# An antibody Fv against a Halomonas LysR-type domain

Target sequence: MRAEQVQAFIDVTEHGSFAAAARHTGLKRSTLSAAVNALEDSLGVALFERSGNSLTLTAVGDSVLPDCYRLLTSVSRIKKHCHQHLQGVESQLELPAMTPCPKCFGAR

Starting Fv: VH: EVQLVESGGGLVQPGGSLRLSCAASGFELEYRYIHWVRQAPGKGLEWVAYIFLIRDRTSYADSVKGRFTISADTSKNTAYLQMNSLRAEDTAVYYCARSKSYGIYARTLAYWGQGTLVTVSS VL: DIQMTQSPSSLSASVGDRVTITCRASQSISSDLAWYQQKPGKAPKLLIYSASRLQSGVPSRFSGSGSGTDFTLTISSLQPEDFATYYCQQSDSYPLTFGQGTKVEIK

Predicted starting complex, target first:
């Protein structure tokens, strides 16, 4: 199980389809699909019902979402802490520009 | 068991303020969509607002924008509706509701509280 | 805003009757429609979501159909506990909007 797979699951869930999530994230639909499939394989459960016209969470998919949010919140906090440290070092040593903190990146 | 319990309703004069509470149990409010829906006596249902706290998302019906503020306190697992500049047409039973799920079901209201009555009268 | 118009506003029916309530949206909402039941002094209860999907714990005599702008709630054989007011609600976009309600009364 990888954090980017959990992020893909959340993105697809929030946008209601793989296509909408792909448009919103700038990722290919196939990349999101592969990430969610890998997550499902890793967990041994289906997280979405593969019904024809609409994407629906399974009962287990719905129940694990709070933990998925907590996981990504923790990942973002780790990245933010490291970014703030490097900005402190950068102000002393003229380091290359850092990527934005993960929370700022997700808050569009 | 998912439960929602509203409180804080009462009698208030026009122009007054009131804060409603929605105490949630059986789930963590931070990760779910919470809505307020109101019903004037003898009338139909009117959506008022929602909050999705983990994403800092809120939205309001035009009839209440600028006067009502939805918020939440994760430590108390409680949502709030701050109602300012109250008008007679705000008289209603106020329900809090949780959505069925996420995505397209974030707008489907599967769990409801019992409601709390707000009366705005001079 | 999407207006939701229910028909009829009220109806009288006997136990065992087939009851049909319609709901029309002012623009296409695909299948993003929910139906609620409300009894006097009680909160609404979700019956149908996504136009035709039955909510858990709801009796199978309730069914929904339609897509686009025209939707129907059907009670195949009305029971004493089904006398209530029914609301449709579009779940397509904010602001969420409800029909004005249909009161089902005992004949």
């Amino acid at each position: 199980m990888r954090a980017e797979q959990v992020q893909a699951f959340i993105d697809v869930t929030e946008h209601g389809s793989f296509a909408a999530a792909a448009r919103h994230t700038g990722l290919k639909r196939s990349t999101l699909s592969a990430a969610v499939n890998a997550l499902e394989d890793s967990l041994g459960v289906a997280l979405f019902e593969r019904s024809g016209n609409s994407l629906t969470l399974t009962a287990v998919g719905d129940s694990v979402l709070p933990d998925c949010y907590r996981l990504l919140t923790s990942v973002s906090r780790i990245k933010k802490h490291c970014h703030q440290h490097l900005q402190g070092v950068e102000s002393q040593l003229e380091l290359p520009a850092m990527t934005p903190c993960p929370k700022c990146f997700g808050a569009r | 068991e998912v439960q929602l319990v509203e409180s804080g309703g009462g009698l208030v004069q026009p122009g007054g303020s009131l804060r409603l509470s929605c105490a949630a149990s059986g789930f963590e409010l931070e990760y779910r969509y919470i809505h307020w829906v109101r019903q004037a006596p003898g009338k139909g249902l009117e959506w008022v607002a929602y909050i999705f706290l983990i994403r800092d998302r809120t939205s309001y019906a035009d009839s209440v924008k600028g006067r009502f503020t939805i918020s939440a306190d994760t430590s108390k697992n409680t949502a709030y509706l701050q109602m300012n500049s109250l008008r007679a047409e705000d008289t209603a039973v106020y329900y809090c509701a949780r959505s069925k799920s996420y995505g397209i079901y974030a707008r489907t209201l599967a769990y409801w509280g019992q409601g709390t009555l707000v009366t705005v009268s001079s | 805003d999407i207006q939701m118009t229910q028909s009829p506003s009220s109806l009288s029916a006997s136990v065992g009757d087939r009851v049909t309530i319609t709901c029309r949206a002012s623009q296409s909402i695909s299948s993003d429609l929910a139906w609620y039941q409300q009894k006097p002094g009680k909160a609404p209860k979700l019956l149908i979501y996504s136009a035709s999907r039955l909510q858990s714990g709801v009796p199978s005599r309730f069914s929904g159909s339609g897509s686009g702008t025209d939707f129907t709630l059907t009670i195949s054989s009305l029971q004493p506990e089904d006398f209530a007011t029914y609301y449709c609600q579009q779940s397509d976009s904010y602001p969420l909007t409800f029909g004005q309600g249909t009161k089902v009364e005992i004949k």

Our target was an HTH lysR-type domain-containing protein from Halomonas. Every structure and binding effect here was computed rather than measured. Numbering is sequential along each chain; residues marked heavy or light are the antibody's, and the rest are the target's.

The site combined helices and loops. On the helices, heavy Glu28 paired with target Arg70, heavy Arg32 with Asp62, and heavy Arg55 and heavy Arg57 with Glu14. Heavy Tyr31 lay against Pro66, Tyr69 and Arg70, while CDR-H3, the third heavy-chain binding loop, reached from Thr13 and Leu65 to the loop carrying Thr56 and Leu57.

## The helical face and its charges

We began with heavy Glu28Ile/Arg55Asn/Lys100Ser/Tyr105Ser. The predicted binding call was a large loss against the parent sequence, meaning the best design so far. In the parent, heavy Glu28 and heavy Arg55 made salt bridges, heavy Lys100 grazed Asp62, and heavy Tyr105 hydrogen-bonded to Thr56. The mutant could not be placed reliably, so blaming the lost charge pairs is an inference.

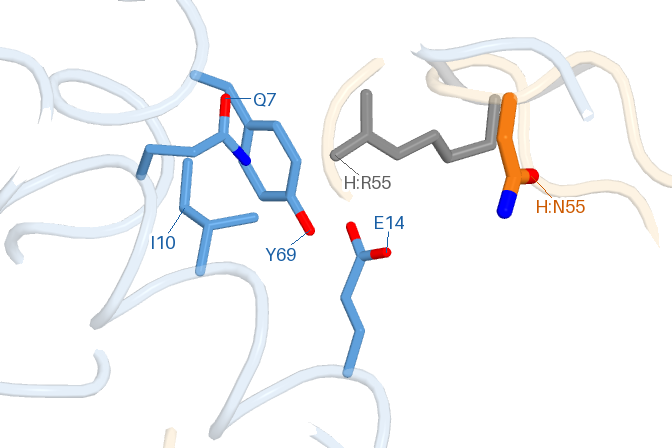
Heavy Arg55Asn is overlaid on the parent pose near target Glu14, with the old side chain gray, the new one orange and target residues blue. Each close-up shows one of several predicted models, with close polar atoms joined by dashes; a bond that most other predictions lack is treated as absent in the text.

Put simply, heavy Tyr31Gln/Arg57His/Tyr102Phe/Gly103Leu was predicted to make the binder stick far less tightly. Heavy Gly103 had made a backbone-to-backbone hydrogen bond with Thr13; in a shifted pose, its replacement lay against Leu57 and Leu65. Heavy Phe102 left Thr13, heavy Gln31 kept only Pro66, and the salt bridges from heavy positions 32 and 57 disappeared. New backbone bonds from CDR-H3 to Asp62 apparently could not compensate.

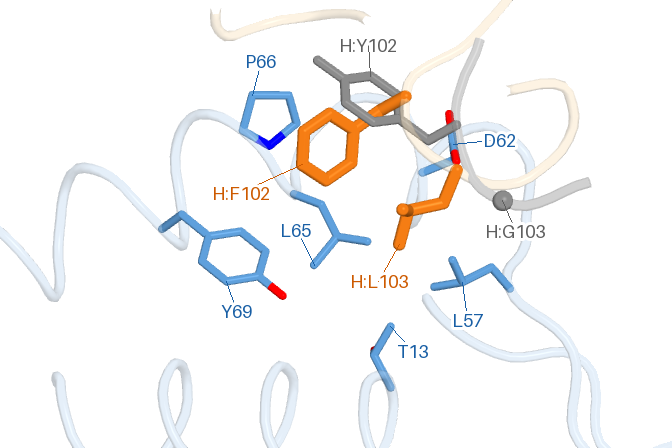
Heavy Tyr102Phe/Gly103Leu is shown near target Thr13, Asp62 and Leu65, with the parent overlaid on the new pose.

Binding-wise, the heavy Glu28Tyr/Ser101Tyr/Gly103Ile mutant was modelled as severely impaired. The original residues had bonded to Arg70, Asp62 and Thr13, respectively. No dependable pose emerged, but bulky side chains in place of serine and glycine may have crowded CDR-H3.

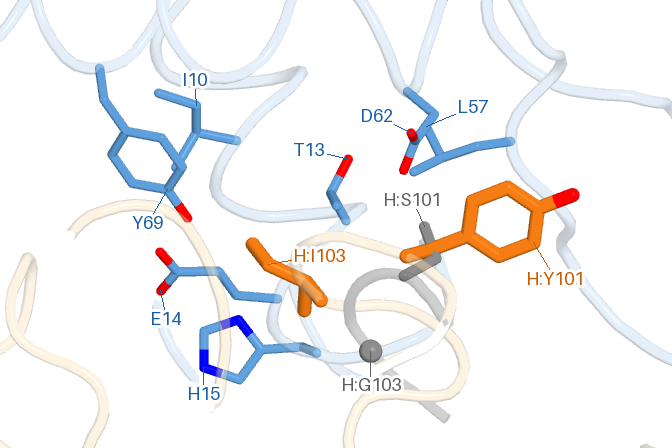
Heavy Ser101Tyr/Gly103Ile is overlaid on the parent pose near target Thr13, Leu57 and Asp62.

Had heavy Tyr31Gln/Arg32Met/Arg55Phe/Tyr102Trp been adopted, the expected hold on the target would have been far weaker. It removed the positive charges facing Asp62 and Glu14 and altered the aromatic residues against Tyr69. Either change could have hurt, and there was no trustworthy pose to inspect.

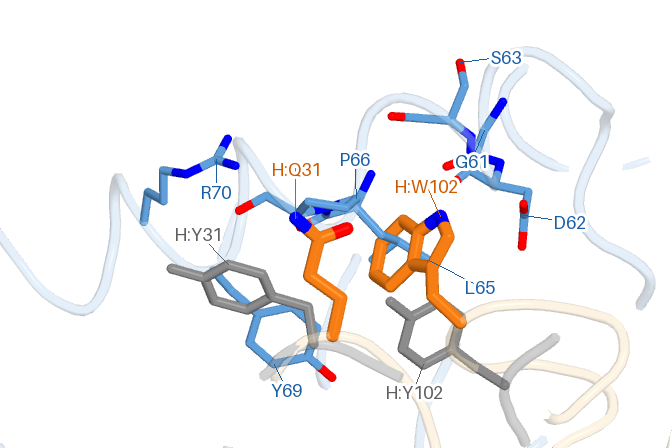
Heavy Tyr31Gln/Tyr102Trp is overlaid on the parent pose near target Leu65, Pro66 and Tyr69.

For heavy Tyr31Ile/Arg32Lys/Gly103Asn, the computed call was a large loss. The parent's contacts here included Pro66, Asp62 and Thr13, while the mutant's placement was uncertain. Lysine kept the charge, but perhaps could not match arginine's grip on both the side chain and backbone of Asp62. The starting design remained the parent sequence.

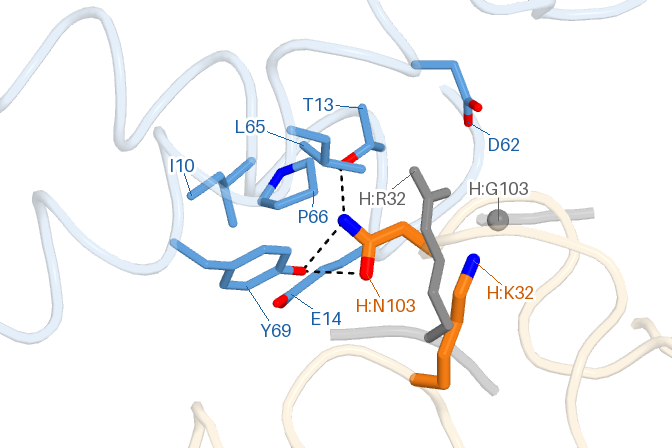
Heavy Arg32Lys/Gly103Asn is shown with target Thr13, Glu14 and Asp62.

## The Leu65 patch and its surroundings

In plain terms, heavy Tyr102Leu made the binder stick more tightly in the prediction. Tyrosine had packed against Thr13, Leu57, Leu65 and Tyr69; leucine kept all but Leu57. Heavy Phe52 now met Glu14, although heavy Tyr31 lost Arg70, heavy Arg57 lost its salt bridge, and heavy Ser101 lost its hydrogen bond. A compact aliphatic side chain probably fitted this largely nonpolar patch well enough to outweigh those losses. This became the parent sequence.

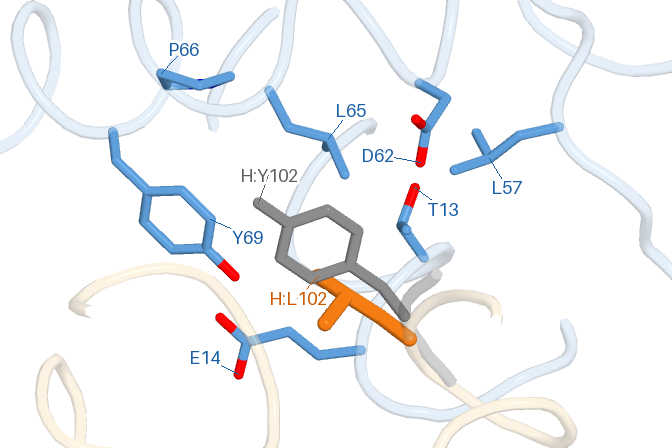
Heavy Tyr102Leu is shown among target Thr13, Leu57, Leu65 and Tyr69.

Predicted binding for heavy Tyr31Arg/Arg55Lys/Gly103Leu with light Arg53Lys was badly impaired. The replaced heavy residues had contacted Pro66, Tyr69, Glu14 and Thr13, and light Arg53 had paired with Glu49. Both lysines preserved charge, yet the mutant found no reliable pose, leaving the cause open.

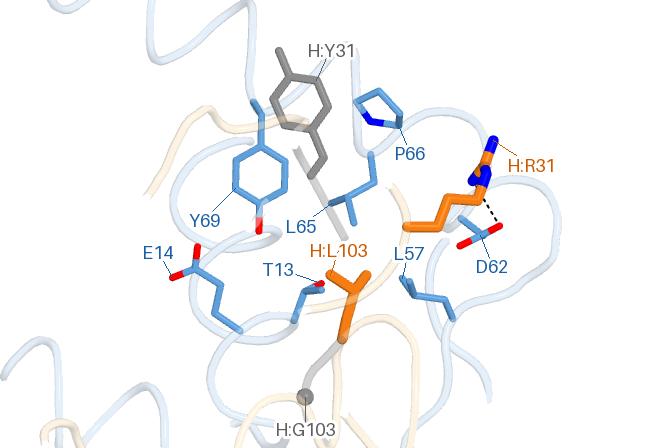
Heavy Tyr31Arg/Gly103Leu is shown with target Thr13, Pro66 and Tyr69.

With heavy Tyr105Val, the target was expected to be held more weakly. Tyrosine had both packed against and hydrogen-bonded to Thr56, whereas valine only brushed it. The short, beta-branched side chain probably lacked the reach. New contacts from heavy Ile104 to Gly16 and light Arg53 to the Ser51 backbone did not appear to make up for it.

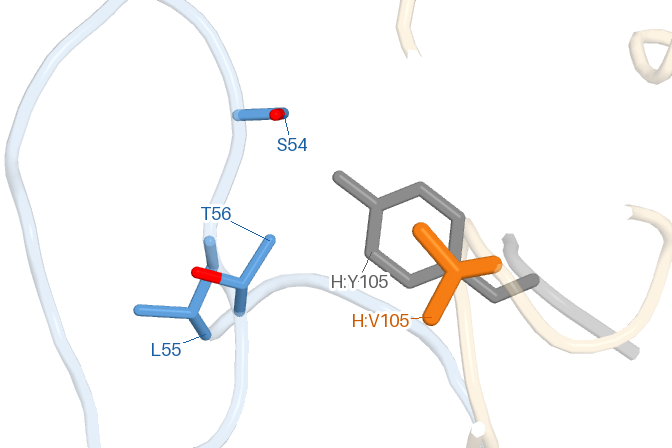
Heavy Tyr105Val is shown beside target Ser54, Leu55 and Thr56.

The modelled binding call for heavy Leu102Met/Tyr105Phe with light Arg53His was a loss. Methionine kept Thr13 but gave up Leu65 and Tyr69. Phenylalanine, lacking tyrosine's hydroxyl, merely skimmed the Thr56 loop, and histidine did not maintain the salt bridge to Glu49. Contact thinned at every substituted position, so none can be singled out.

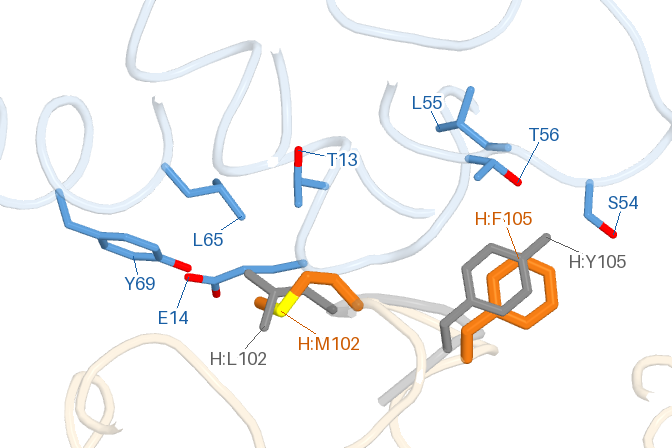
Heavy Leu102Met/Tyr105Phe is shown with target Thr13, Thr56, Leu65 and Tyr69.

Simply put, heavy Asp56Gly/Leu102Tyr/Ile104Leu with light Asp92Glu was predicted to stick much less tightly. The restored tyrosine regained Leu57 but missed Tyr69, heavy Leu104 grazed Gly16, and light Arg53 gained a hydrogen bond to Ser54. Heavy position 56 and light position 92 had no lasting contact before or after. Undoing the earlier gain probably contributed, but the contacts do not explain so large a drop.

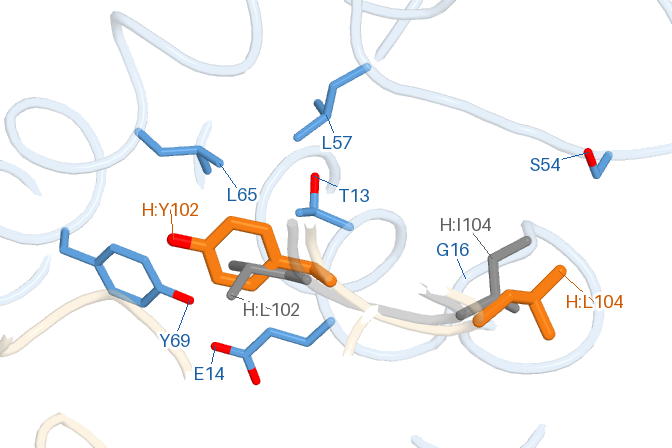
Heavy Leu102Tyr/Ile104Leu is shown with target Thr13, Gly16, Leu57 and Leu65.

As for heavy Gly103Ile/Tyr105Arg with light Arg53Lys, computed binding was greatly impaired. Isoleucine traded the backbone bond to Thr13 for packing against Thr13 and Glu14. Heavy Arg105 scarcely reached Thr56, light Lys53 lost the Glu49 pairing, and heavy Phe52 left Glu14, though heavy Tyr31 recovered Arg70. Glycine, having no side chain, may be what let the two backbones meet.

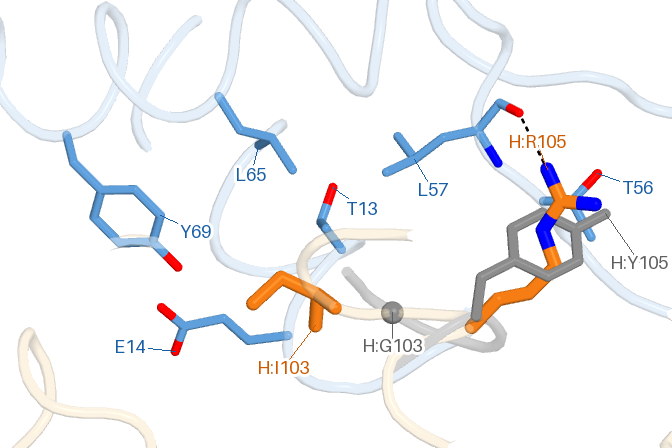
Heavy Gly103Ile/Tyr105Arg is shown near target Thr13, Glu14 and Thr56, with the parent overlaid on the new pose.

## The loops at Gly16 and Thr56

Adopting heavy Ile54Val/Ser101Gln/Ile104Asn with light Asp32Tyr gave a tighter predicted hold on the target. Where their predecessors had made only glancing contact, heavy Gln101 packed against Leu57 and heavy Asn104 against Gly16, each hydrogen-bonding to its partner's backbone. Heavy Val54 kept the contact with Tyr69, and light position 32 still had no stable partner. Amides suit exposed loop backbone and are the likeliest explanation, although neither was tested alone. All four substitutions entered the parent sequence.

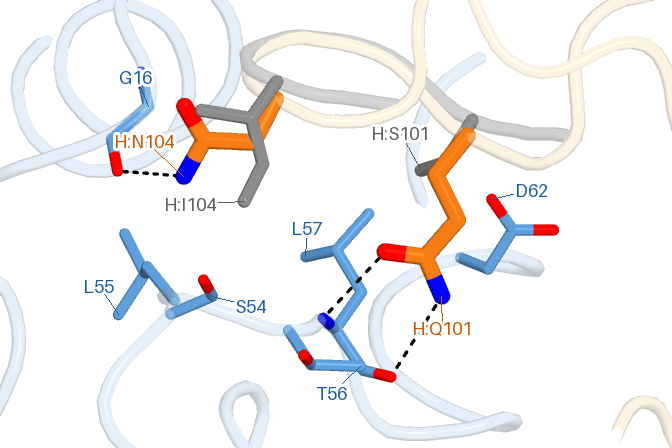
Heavy Ser101Gln/Ile104Asn is shown with target Gly16, Leu57 and Asp62.

The predicted call for heavy Tyr31Pro/Gln101Asp/Tyr105Leu with light Arg53Phe was a large loss. The parent's heavy residues had engaged Pro66, Tyr69, Leu57 and Thr56, with light Arg53 brushing the Thr56 loop. No credible pose resulted. Proline may have distorted CDR-H1, or aspartate may have been repelled by nearby Asp62.

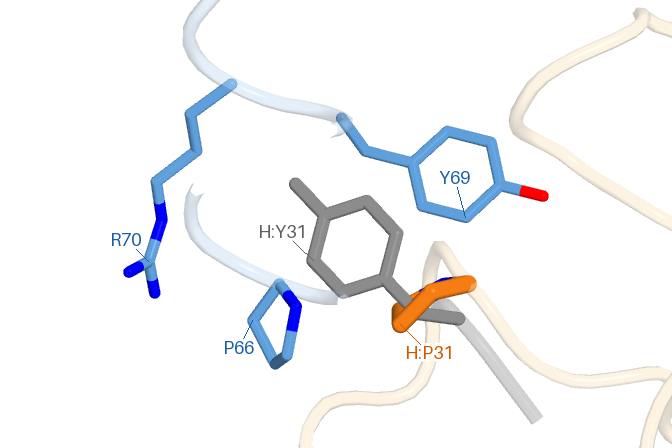
Heavy Tyr31Pro is shown beside target Pro66, Tyr69 and Arg70.

In short, heavy Arg57Lys/Ser99Ala/Tyr105Leu was computed to make the binder stick more tightly. Leucine gave up the hydrogen bond to Thr56 but kept the packing that valine had largely lost, suggesting that packing mattered more. Heavy positions 57 and 99 made no persistent contact before or after, so the contacts leave the gain unexplained. Notice that heavy Tyr105Leu also appeared in the preceding mutant: a group's outcome need not describe each member. This became the parent sequence.

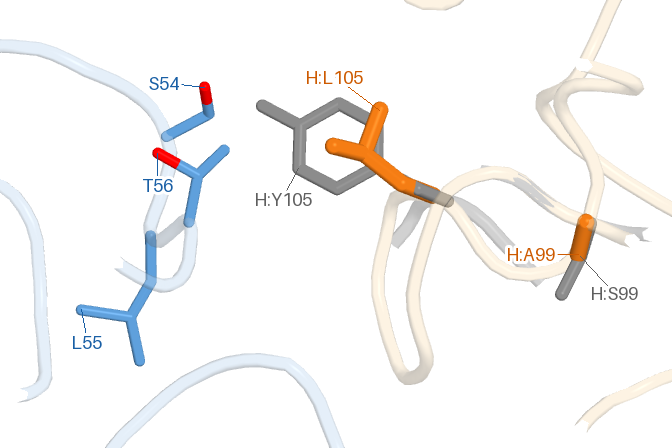
Heavy Ser99Ala/Tyr105Leu is shown with target Ser54, Leu55 and Thr56.

Binding-wise, the heavy Gln101His/Asn104Tyr/Leu105Arg mutant was predicted to be strongly impaired. Histidine lost the bond to the Leu57 backbone, and arginine came away from Thr56. Tyrosine still lay against Gly16 but bonded to the backbone of Leu55 instead, apparently too little to offset the losses. The parent sequence stood.

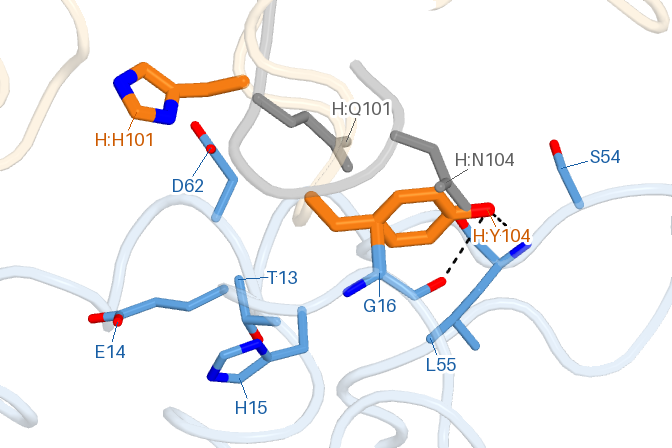
Heavy Gln101His/Asn104Tyr is shown with target Gly16, Leu55 and Asp62.

## The whole interface

The best design carried heavy Ile54Val/Arg57Lys/Ser99Ala/Ser101Gln/Tyr102Leu/Ile104Asn/Tyr105Leu and light Asp32Tyr. Its predicted binding was far better than the starting design's, and its interface was modelled with confidence.

Final Fv: VH: EVQLVESGGGLVQPGGSLRLSCAASGFELEYRYIHWVRQAPGKGLEWVAYIFLVRDKTSYADSVKGRFTISADTSKNTAYLQMNSLRAEDTAVYYCARAKQLGNLARTLAYWGQGTLVTVSS VL: DIQMTQSPSSLSASVGDRVTITCRASQSISSYLAWYQQKPGKAPKLLIYSASRLQSGVPSRFSGSGSGTDFTLTISSLQPEDFATYYCQQSDSYPLTFGQGTKVEIK

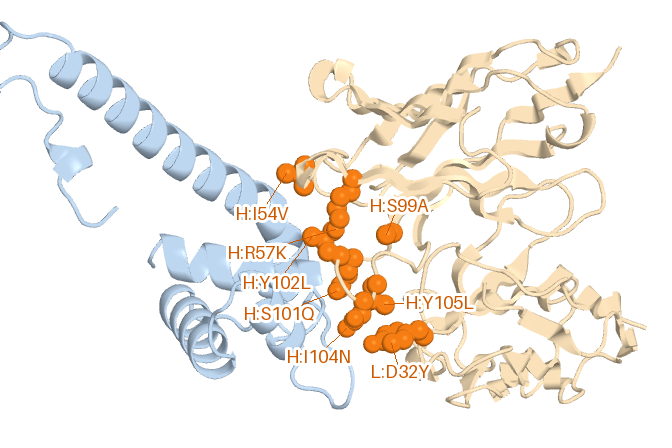
The whole final complex is shown with the target pale blue, the binder pale orange and side chains that differ from the start as orange spheres.

So what did this target want? On the helices, the predictions favored keeping complementary charges: heavy Glu28 for Arg70, heavy Arg32 for Asp62 and heavy Arg55 for Glu14. Heavy Tyr31, heavy Phe52 and heavy Val54 supplied packing alongside them, although none of these positions was tested alone.

In CDR-H3, they favored leucine at heavy 102 against Thr13, Leu65 and Tyr69, the only gain traced to a single substitution. They also favored glycine at heavy 103 for the Thr13 backbone, amides at heavy 101 and 104 for the backbones of Leu57 and Gly16, and a side chain at heavy 105 that packs against Thr56, as leucine did.

They argued against valine at heavy 105. With less certainty, because the substitutions came in groups, they also argued against arginine there, aromatic rings at heavy 102, removing the charge pairs above, and replacing heavy Tyr31 or heavy Gly103.